The target is an ArnR1-like winged helix-turn-helix domain-containing protein from Archaeoglobi, possibly just one domain of it: MRRTAKKCEGKKINNAFEFLIMKEGWLASNPNKVRLLELILKGAIEREEIAKKVRLPRPTIDSLMNELISDGFVKLNGNVYEITEEGEKALKSLKEDVGGKRK

The starting design is a helical minibinder of 81 residues: SDEEEEFLRRLLYFGEYLLRKERRLINEMRKSGLSEEIIEQFLDIVEYYEKVRRMSPEEQAEALREFRRMMKDLMRAARAQ

This is the structural model for those sequences.
């Protein structure tokens, strides 16, 4: 007895609980995603320039960026990555809890 | 393996996130109209993680895989409601 996800997709609910669990929580668990998102927060950046600023394999960068776009934290405008409003909110929330202690 | 250990470490980070945000998550679940049964399921998962975080590293690997399954089941149940 299988149901298609299309019926649920017609009501794409921006549920705060689902956001906190599926988006912010998994972002918090992946330091490389956080680092990439922080880089883009500093300013929109071209796809090719990301590889020059982080020490990650190119396939890893591509995979993480696709996930960030799918999660709604980043958008691709032409060849330039830009942080979304949701991406900014997620980083702010994480920094209040995790990034507050620097030694 | 190194990849498996890294994944398990991410599950620990995720568990700690749940503990830190527990009260906010419960509040958002009630606002979203999720049933008390679903909320109780979430609380059971948090209680389980509290035990997992005190386990030895050897015991944690299997327990963290169970924690992951419990979270997947919770999200399925929440979406089906």
């Amino acid at each position: 007895m299988r149901r298609t996800a299309k019926k649920c997709e017609g009501k794409k609910i921006n549920n705060a609980f689902e956001f906190l669990i599926m988006k912010e929580g998994w972002l918090a668990s992946n330091p490389n995603k956080v680092r990439l998102l922080e880089l883009i927060l500093k300013g929109a950046i071209e796809r090719e320039e990301i590889a020059k600023k982080v020490r990650l394999p190119r396939p890893t960068i591509d995979s993480l960026m696709n996930e960030l776009i799918s999660d709604g934290f980043v958008k691709l405008n032409g060849n330039v990555y830009e942080i979304t409003e949701e991406g900014e909110k997620a980083l702010k929330s994480l920094k209040e809890d995790v990034g507050g202690k620097r030694k | 393996s190194d990849e498996e250990e890294e994944f398990l470490r991410r599950l620990l980070y995720f568990g700690e996130y749940l503990l830190r945000k527990e009260r906010r998550l419960i509040n958002e679940m009630r606002k979203s109209g999720l049933s008390e049964e679903i909320i109780e399921q979430f609380l059971d998962i948090v209680e389980y993680y509290e035990k997992v975080r005190r386990m030895s590293p050897e015991e944690q690997a299997e327990a963290l895989r169970e924690f992951r399954r419990m979270m997947k089941d919770l999200m399925r149940a929440a979406r089906a409601q």

The site is mainly helical. It covers much of the target's stretch from N15 to P31, along with E67, S93, L94 and E96, and the binder approaches it chiefly with helices 1 and 3. Every structure and outcome here is computed, and none rests on a binding measurement. Each trial alters the binder and is compared with the current lead, initially the starting design.

Problem 1. What follows when helix 1 takes both F14Y and R24K?

Solution. Predicted binding is much stronger, and both substitutions are carried forward. Binder F14 rests against target I21 and G25. Tyrosine keeps the G25 contact, reaches target W26 and hydrogen-bonds to the I21 backbone, a bond that phenylalanine's side chain cannot make. Binder R24 only grazes target S93, whereas lysine lies against target L20. Elsewhere, binder Y13 gains target P31, and binder Y17 gains target A28 and L94. The credit cannot be divided between the substitutions.

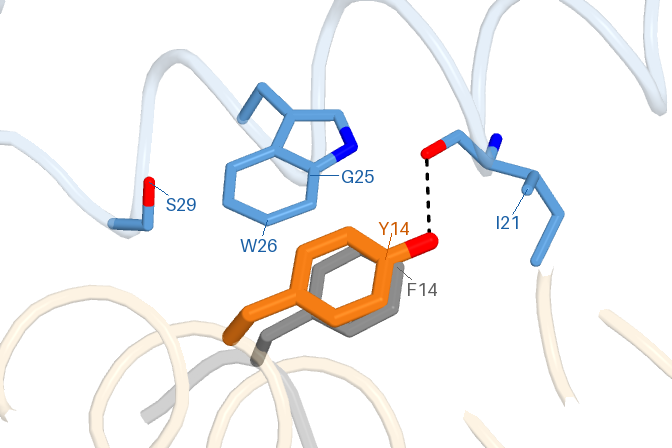
F14Y beside target I21, G25, W26 and S29, with the old side chain gray, the new one orange and target residues blue. Only one of the repeated predictions is pictured each time, with dashes for its possible hydrogen bonds; the text counts only contacts that most of the models share.

Problem 2. How does K31Y, in helix 1, affect the design?

Solution. It brings a large predicted loss. Neither lysine nor tyrosine touches the target consistently, although binder E28 loses its contact with target F17. The contacts leave the size of the effect unexplained.

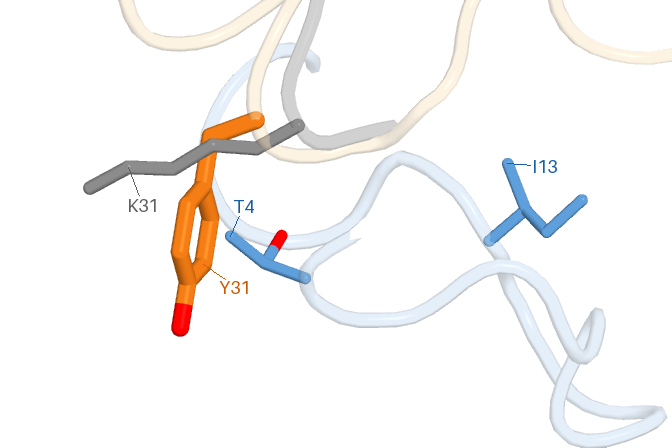
K31Y with target T4 and I13.

Problem 3. What happens with Y17M in helix 1?

Solution. The variant is predicted to bind far more weakly, and it has no reliable placement on the target. Binder Y17 lies against target L20, E24, G25, A28 and L94 and hydrogen-bonds to E24 and the L20 backbone. Methionine offers neither the broad ring nor the hydroxyl, so it probably lacks a comparable anchor.

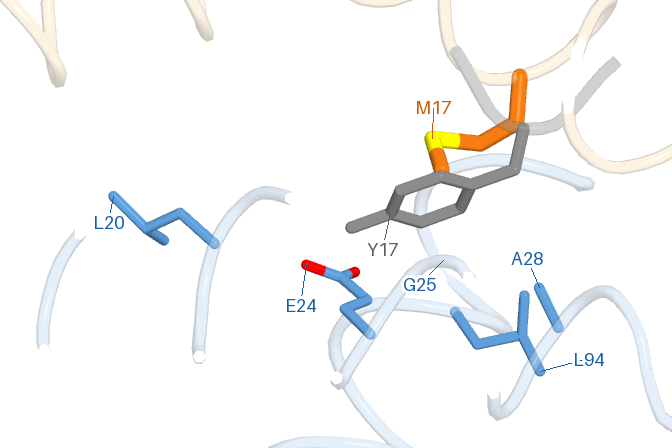
Y17M among target L20, E24, G25, A28 and L94.

Problem 4. How do K24S and S32D fare together in helix 1?

Solution. The pair is predicted to be severely damaging, leaving the binding arrangement uncertain. In the current lead, binder K24 contacts target L20 and binder S32 contacts target I13. Serine may be too short to reach the leucine, and aspartate may place a charge against a nonpolar neighbor. Either or both could be responsible.

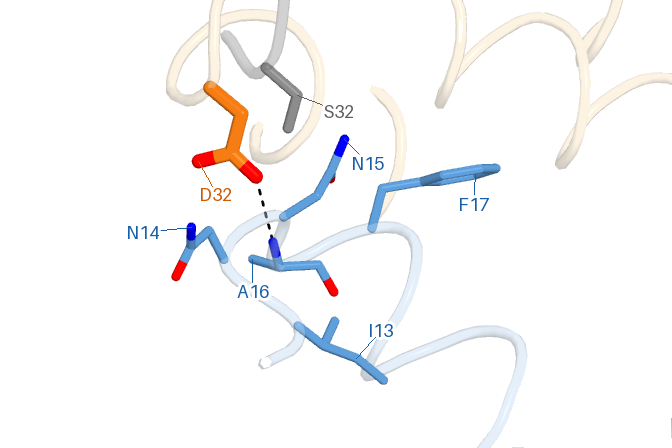
S32D near target I13, N14, N15, A16 and F17.

Problem 5. What does M75Q do in helix 3?

Solution. Predicted binding is weaker. Binder M75 nestles among target F17, E18, I21 and M22. Glutamine adds a hydrogen bond to E18 but loses I21, and the binder shifts. Some contacts form, including binder F7 with target W26, while binder Y17 and K24 lose target L20 and binder L25 loses target F17. A polar amide seems to suit this largely hydrophobic patch poorly, despite the new bond.

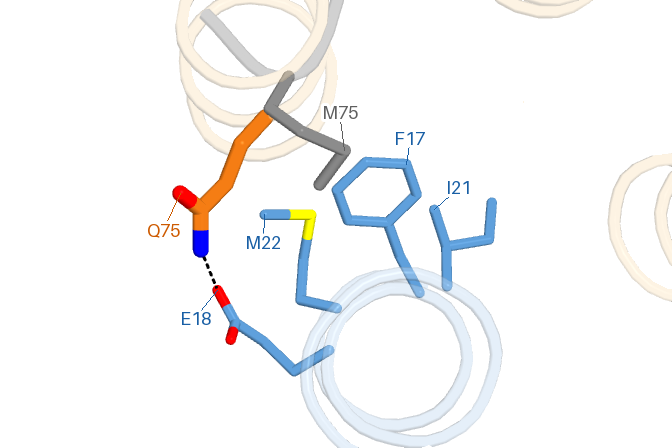
M75Q with target F17, E18, I21 and M22.

Problem 6. What is the effect of Y13N in helix 1?

Solution. This is a predicted gain, and the variant becomes the current lead. Binder Y13 touches target S29 and P31. Asparagine gives up P31 but stays against S29 and hydrogen-bonds to its backbone. Where the target's helix ends, backbone groups can lack partners, so a short amide plausibly serves better than a bulky ring.

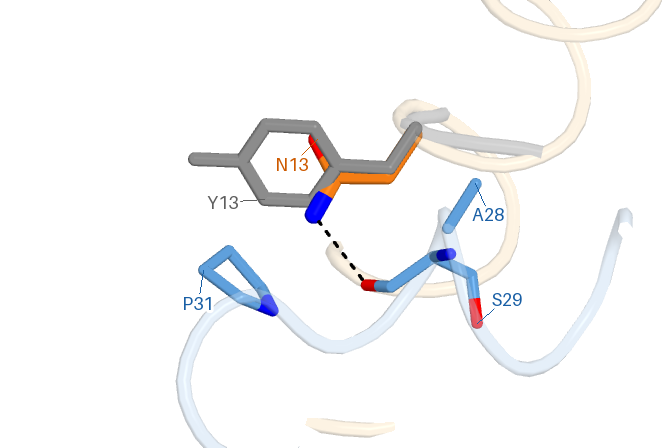
Y13N beside target A28, S29 and P31.

Problem 7. How does the design respond to M29Y in helix 1?

Solution. Predicted binding is much weaker. Both methionine and tyrosine contact target F17, but with tyrosine, binder Y17 and K24 lose target L20 and binder M71 loses target I21. The rigid ring may crowd a space that flexible methionine fits, loosening the neighboring packing.

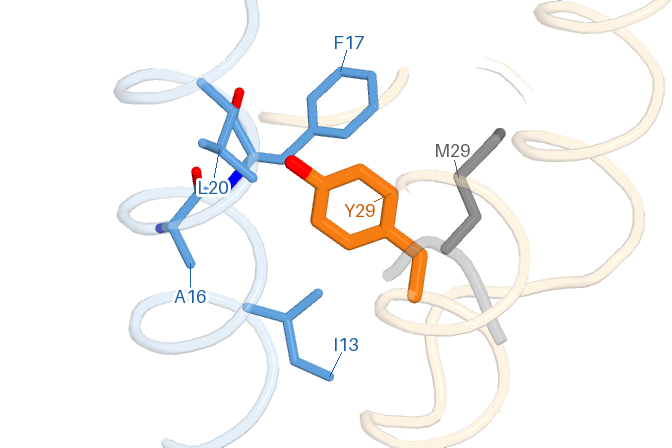
M29Y with target I13, A16, F17 and L20.

Problem 8. What comes of R20W in helix 1?

Solution. The substitution is predicted to be tolerated, without a clear gain, and is not kept. Binder R20 touches target D97, and tryptophan extends this to target L94 and V98. Binder R10 gains a salt bridge with target E67, while binder K21 loses a hydrogen bond to target S93. These changes may offset each other, or this edge of the site may matter little.

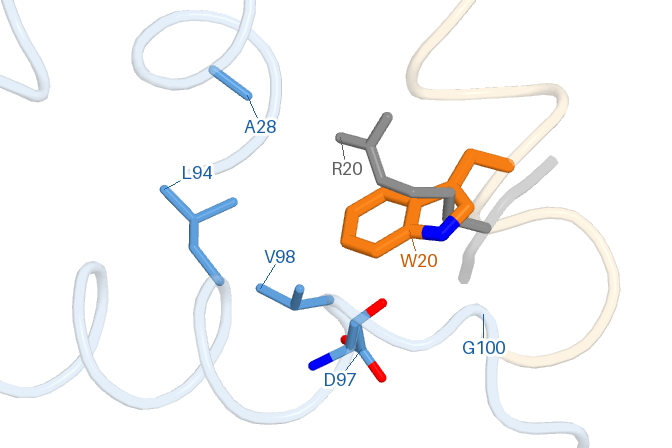
R20W near target A28, L94, D97, V98 and G100.

Problem 9. What does Q81E do at the binder's C-terminus?

Solution. Predicted binding is essentially unchanged, so the current lead stays. Glutamine has no lasting target contact, and glutamate only brushes target C8. A charge on this loose end probably has little to interact with.

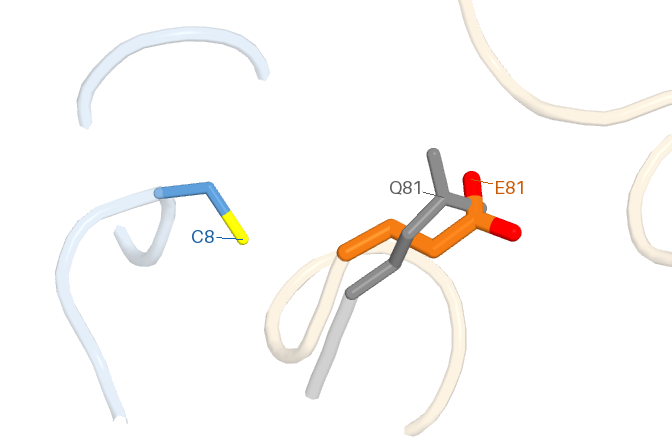
Q81E and target C8.

Problem 10. How does F42I, in helix 2, fare?

Solution. The predicted loss is large, and no dependable complex emerges. Binder F42 makes only glancing contact with target I21, which hardly explains the result. Its ring may instead support the binder's own helices in a way that the smaller, branched isoleucine cannot.

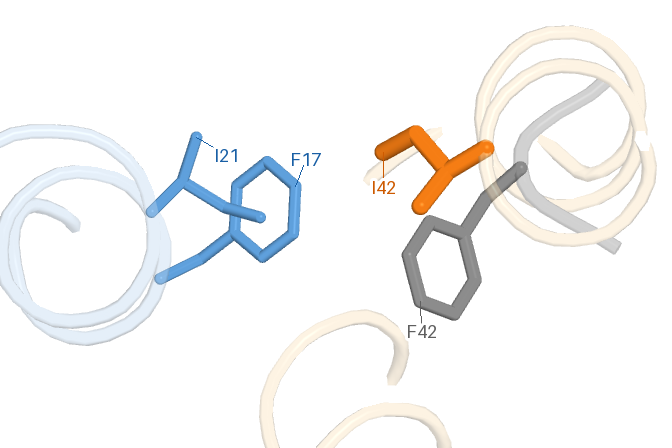
F42I near target F17 and I21, with the variant laid onto the earlier design's pose.

Problem 11. What happens when helix 3 takes M75N?

Solution. This variant is predicted to bind much more weakly, and its position on the target is unresolved. Asparagine is polar like glutamine but shorter, so it is presumably even less able to replace methionine's packing against target F17, E18, I21 and M22. Both results point toward a long, nonpolar side chain here.

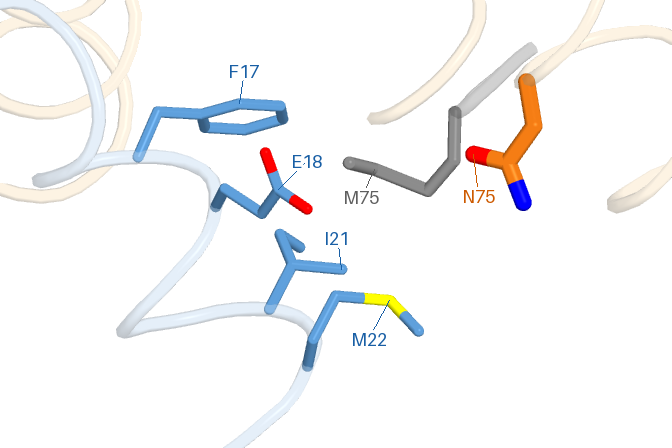
M75N with target F17, E18, I21 and M22, the variant overlaid on the earlier design's pose.

Problem 12. What is the effect of L34I in the loop after helix 1?

Solution. It is predicted to be strongly damaging. Leucine and isoleucine both touch target F17, yet binder K21 loses its salt bridge with target E24. Branching nearer the backbone might reshape the loop and disturb helix 1, though the contacts give only a partial explanation.

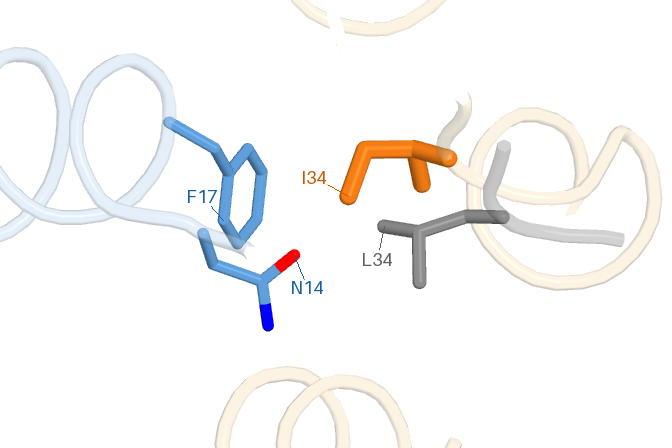
L34I beside target N14 and F17.

Problem 13. How does L25I, within helix 1, fare?

Solution. The design is predicted to bind more tightly and becomes the current lead. Binder L25 contacts target F17, L20 and I21. Isoleucine keeps L20 and I21 but releases F17, which now meets binder S32 and A78. The different branching may let the target's ring settle between helices 1 and 3 while preserving the hydrophobic contact beside it.

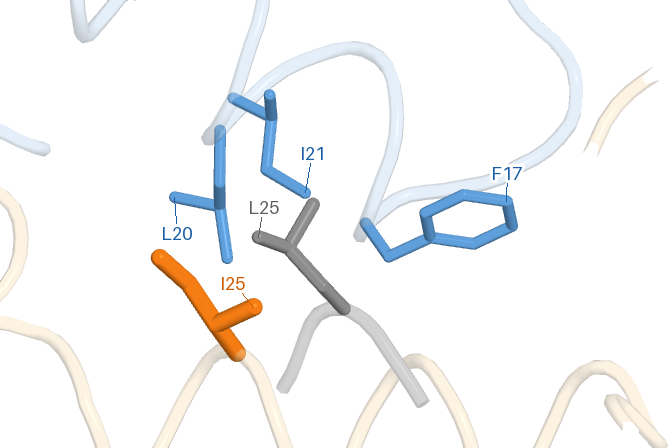
L25I with target F17, L20 and I21.

Problem 14. What does I25T do at that same position?

Solution. It causes a large predicted loss. Threonine contacts target F17 and I21 but loses isoleucine's contact with target L20, and binder S32 and A78 part from F17. Threonine also branches next to the backbone, so branching alone is not enough. Isoleucine's extra length and wholly nonpolar surface probably matter too.

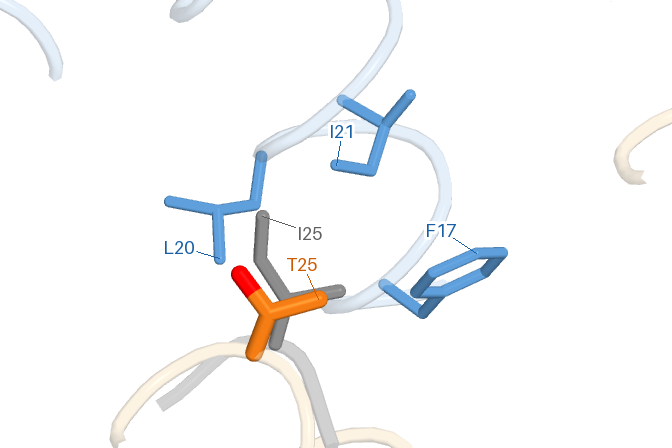
I25T with target F17, L20 and I21.

Problem 15. What follows from combining Y14R and I25M in helix 1?

Solution. Predicted binding is far weaker, with no trustworthy pose. Arginine replaces the tyrosine that bonds to the target's I21 backbone and lies against its G25 and W26. Methionine replaces the isoleucine fitted against target L20 and I21. Losing the ring or the branched shape could each be costly, but this trial cannot separate them.

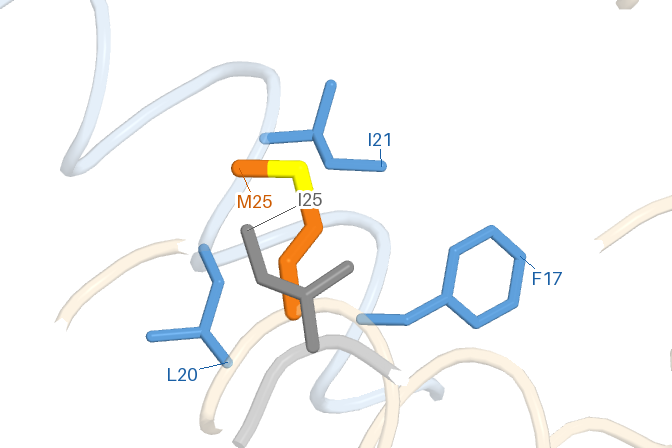
I25M near target F17, L20 and I21, with the variant placed on the earlier design's pose.

Problem 16. What comes of E6Q, early in helix 1?

Solution. The predicted effect is neutral, and the substitution is not kept. Neither side chain has a stable target contact, and binder R10 loses its contact with target S29 at no evident cost. The charge at binder position 6 appears unimportant.

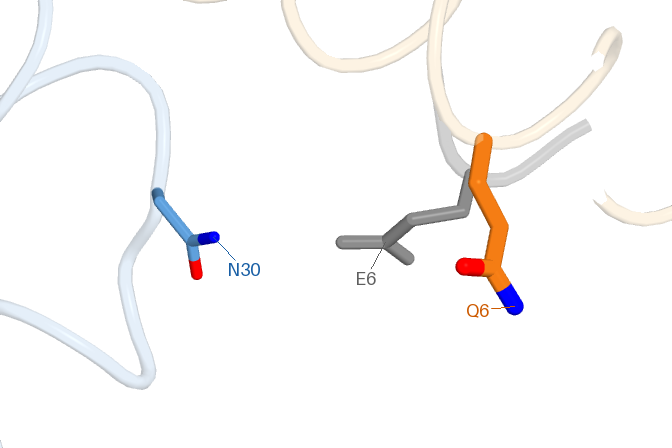
E6Q and target N30.

Problem 17. How do N13G in helix 1 and R79T in helix 3 fare together?

Solution. The variant is predicted to bind more weakly. Glycine loses asparagine's hydrogen bond to the target's S29 backbone and keeps only marginal contact, while binder R10 also leaves S29. Threonine merely skims target E18, where binder R79 forms a salt bridge. Either lost polar interaction could contribute, as could glycine's tendency to loosen helices.

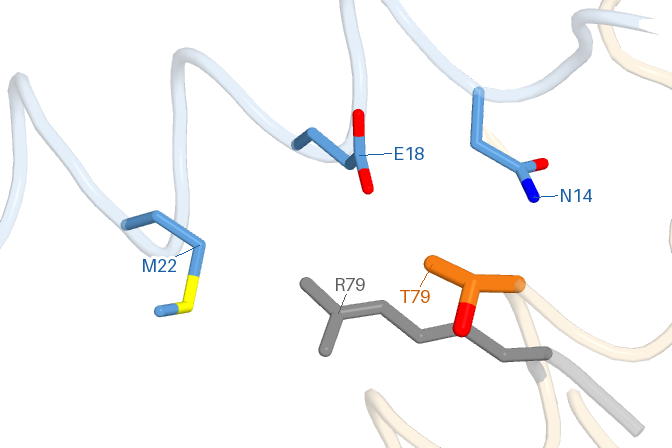
R79T near target N14, E18 and M22.

Problem 18. What happens with Y17K in helix 1?

Solution. Predicted binding is about the same, but the pose is different, and the current lead stays. Tyrosine's packing across target L20, E24, G25, A28 and L94 disappears, as does its bond to the L20 backbone. Lysine instead forms a salt bridge with E24 and hydrogen-bonds to target S93, including its backbone. Its charged tip apparently supports an alternative arrangement that methionine could not, so a ring is not the only option.

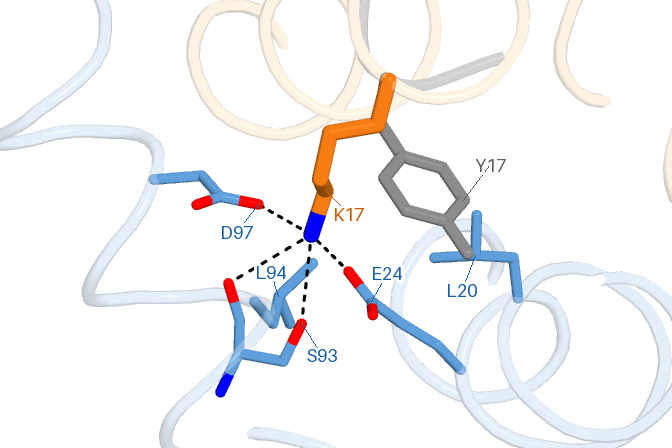
Y17K with target L20, E24, S93, L94 and D97, the old binder laid onto the new pose.

Problem 19. What is the effect of R20V in helix 1?

Solution. Valine is predicted to be tolerated, with no clear advantage, and is not kept. In the current lead, binder R20 only just reaches target A28 and L94. Valine touches target D97 instead, and binder R10 loses target S29. With arginine, tryptophan and valine faring alike, this position seems permissive.

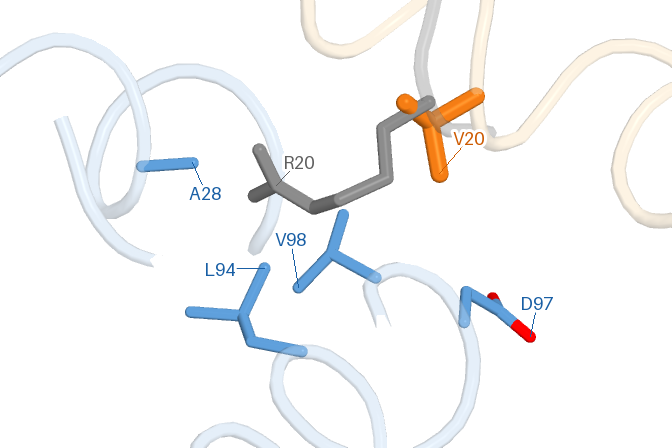
R20V near target A28, L94, D97 and V98.

The best design overall comes from trial 13 and carries Y13N, F14Y, R24K and L25I. Its interface is modelled with confidence, and its predicted binding is much stronger than that of the starting design.

Its sequence is: SDEEEEFLRRLLNYGEYLLRKERKIINEMRKSGLSEEIIEQFLDIVEYYEKVRRMSPEEQAEALREFRRMMKDLMRAARAQ

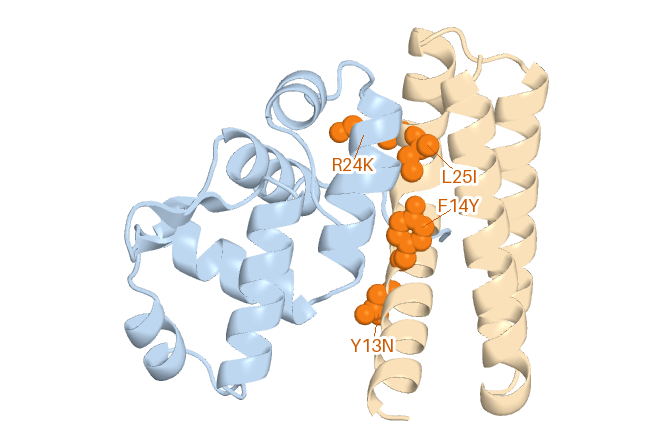
The whole final complex, with the target pale blue, the binder pale orange and side chains that differ from the start shown as orange spheres.

Against this target, the predictions favor closely fitted nonpolar side chains around its F17, L20, I21 and M22. On the binder, that means isoleucine at 25, methionine at 29 and 75, and leucine at 34, with F42 probably supporting them. They disfavor polar replacements at 25 and 75, tyrosine at 29, and isoleucine at 34 or 42. Tyrosine at 31 is also disfavored, for unclear reasons.

Farther along the target's helix, the predictions favor side chains that both pack and hydrogen-bond to its backbone: binder N13 to target S29, Y14 to target I21, and Y17 to target L20. Binder position 17 also accepts lysine in another pose, but not methionine. Around the rim, binder K21, K24 and R79 pair with target E24, E96 and E18, respectively, although their individual contributions, like that of Y14, are not isolated. Binder positions 6, 20 and 81 appear to leave the most room for change.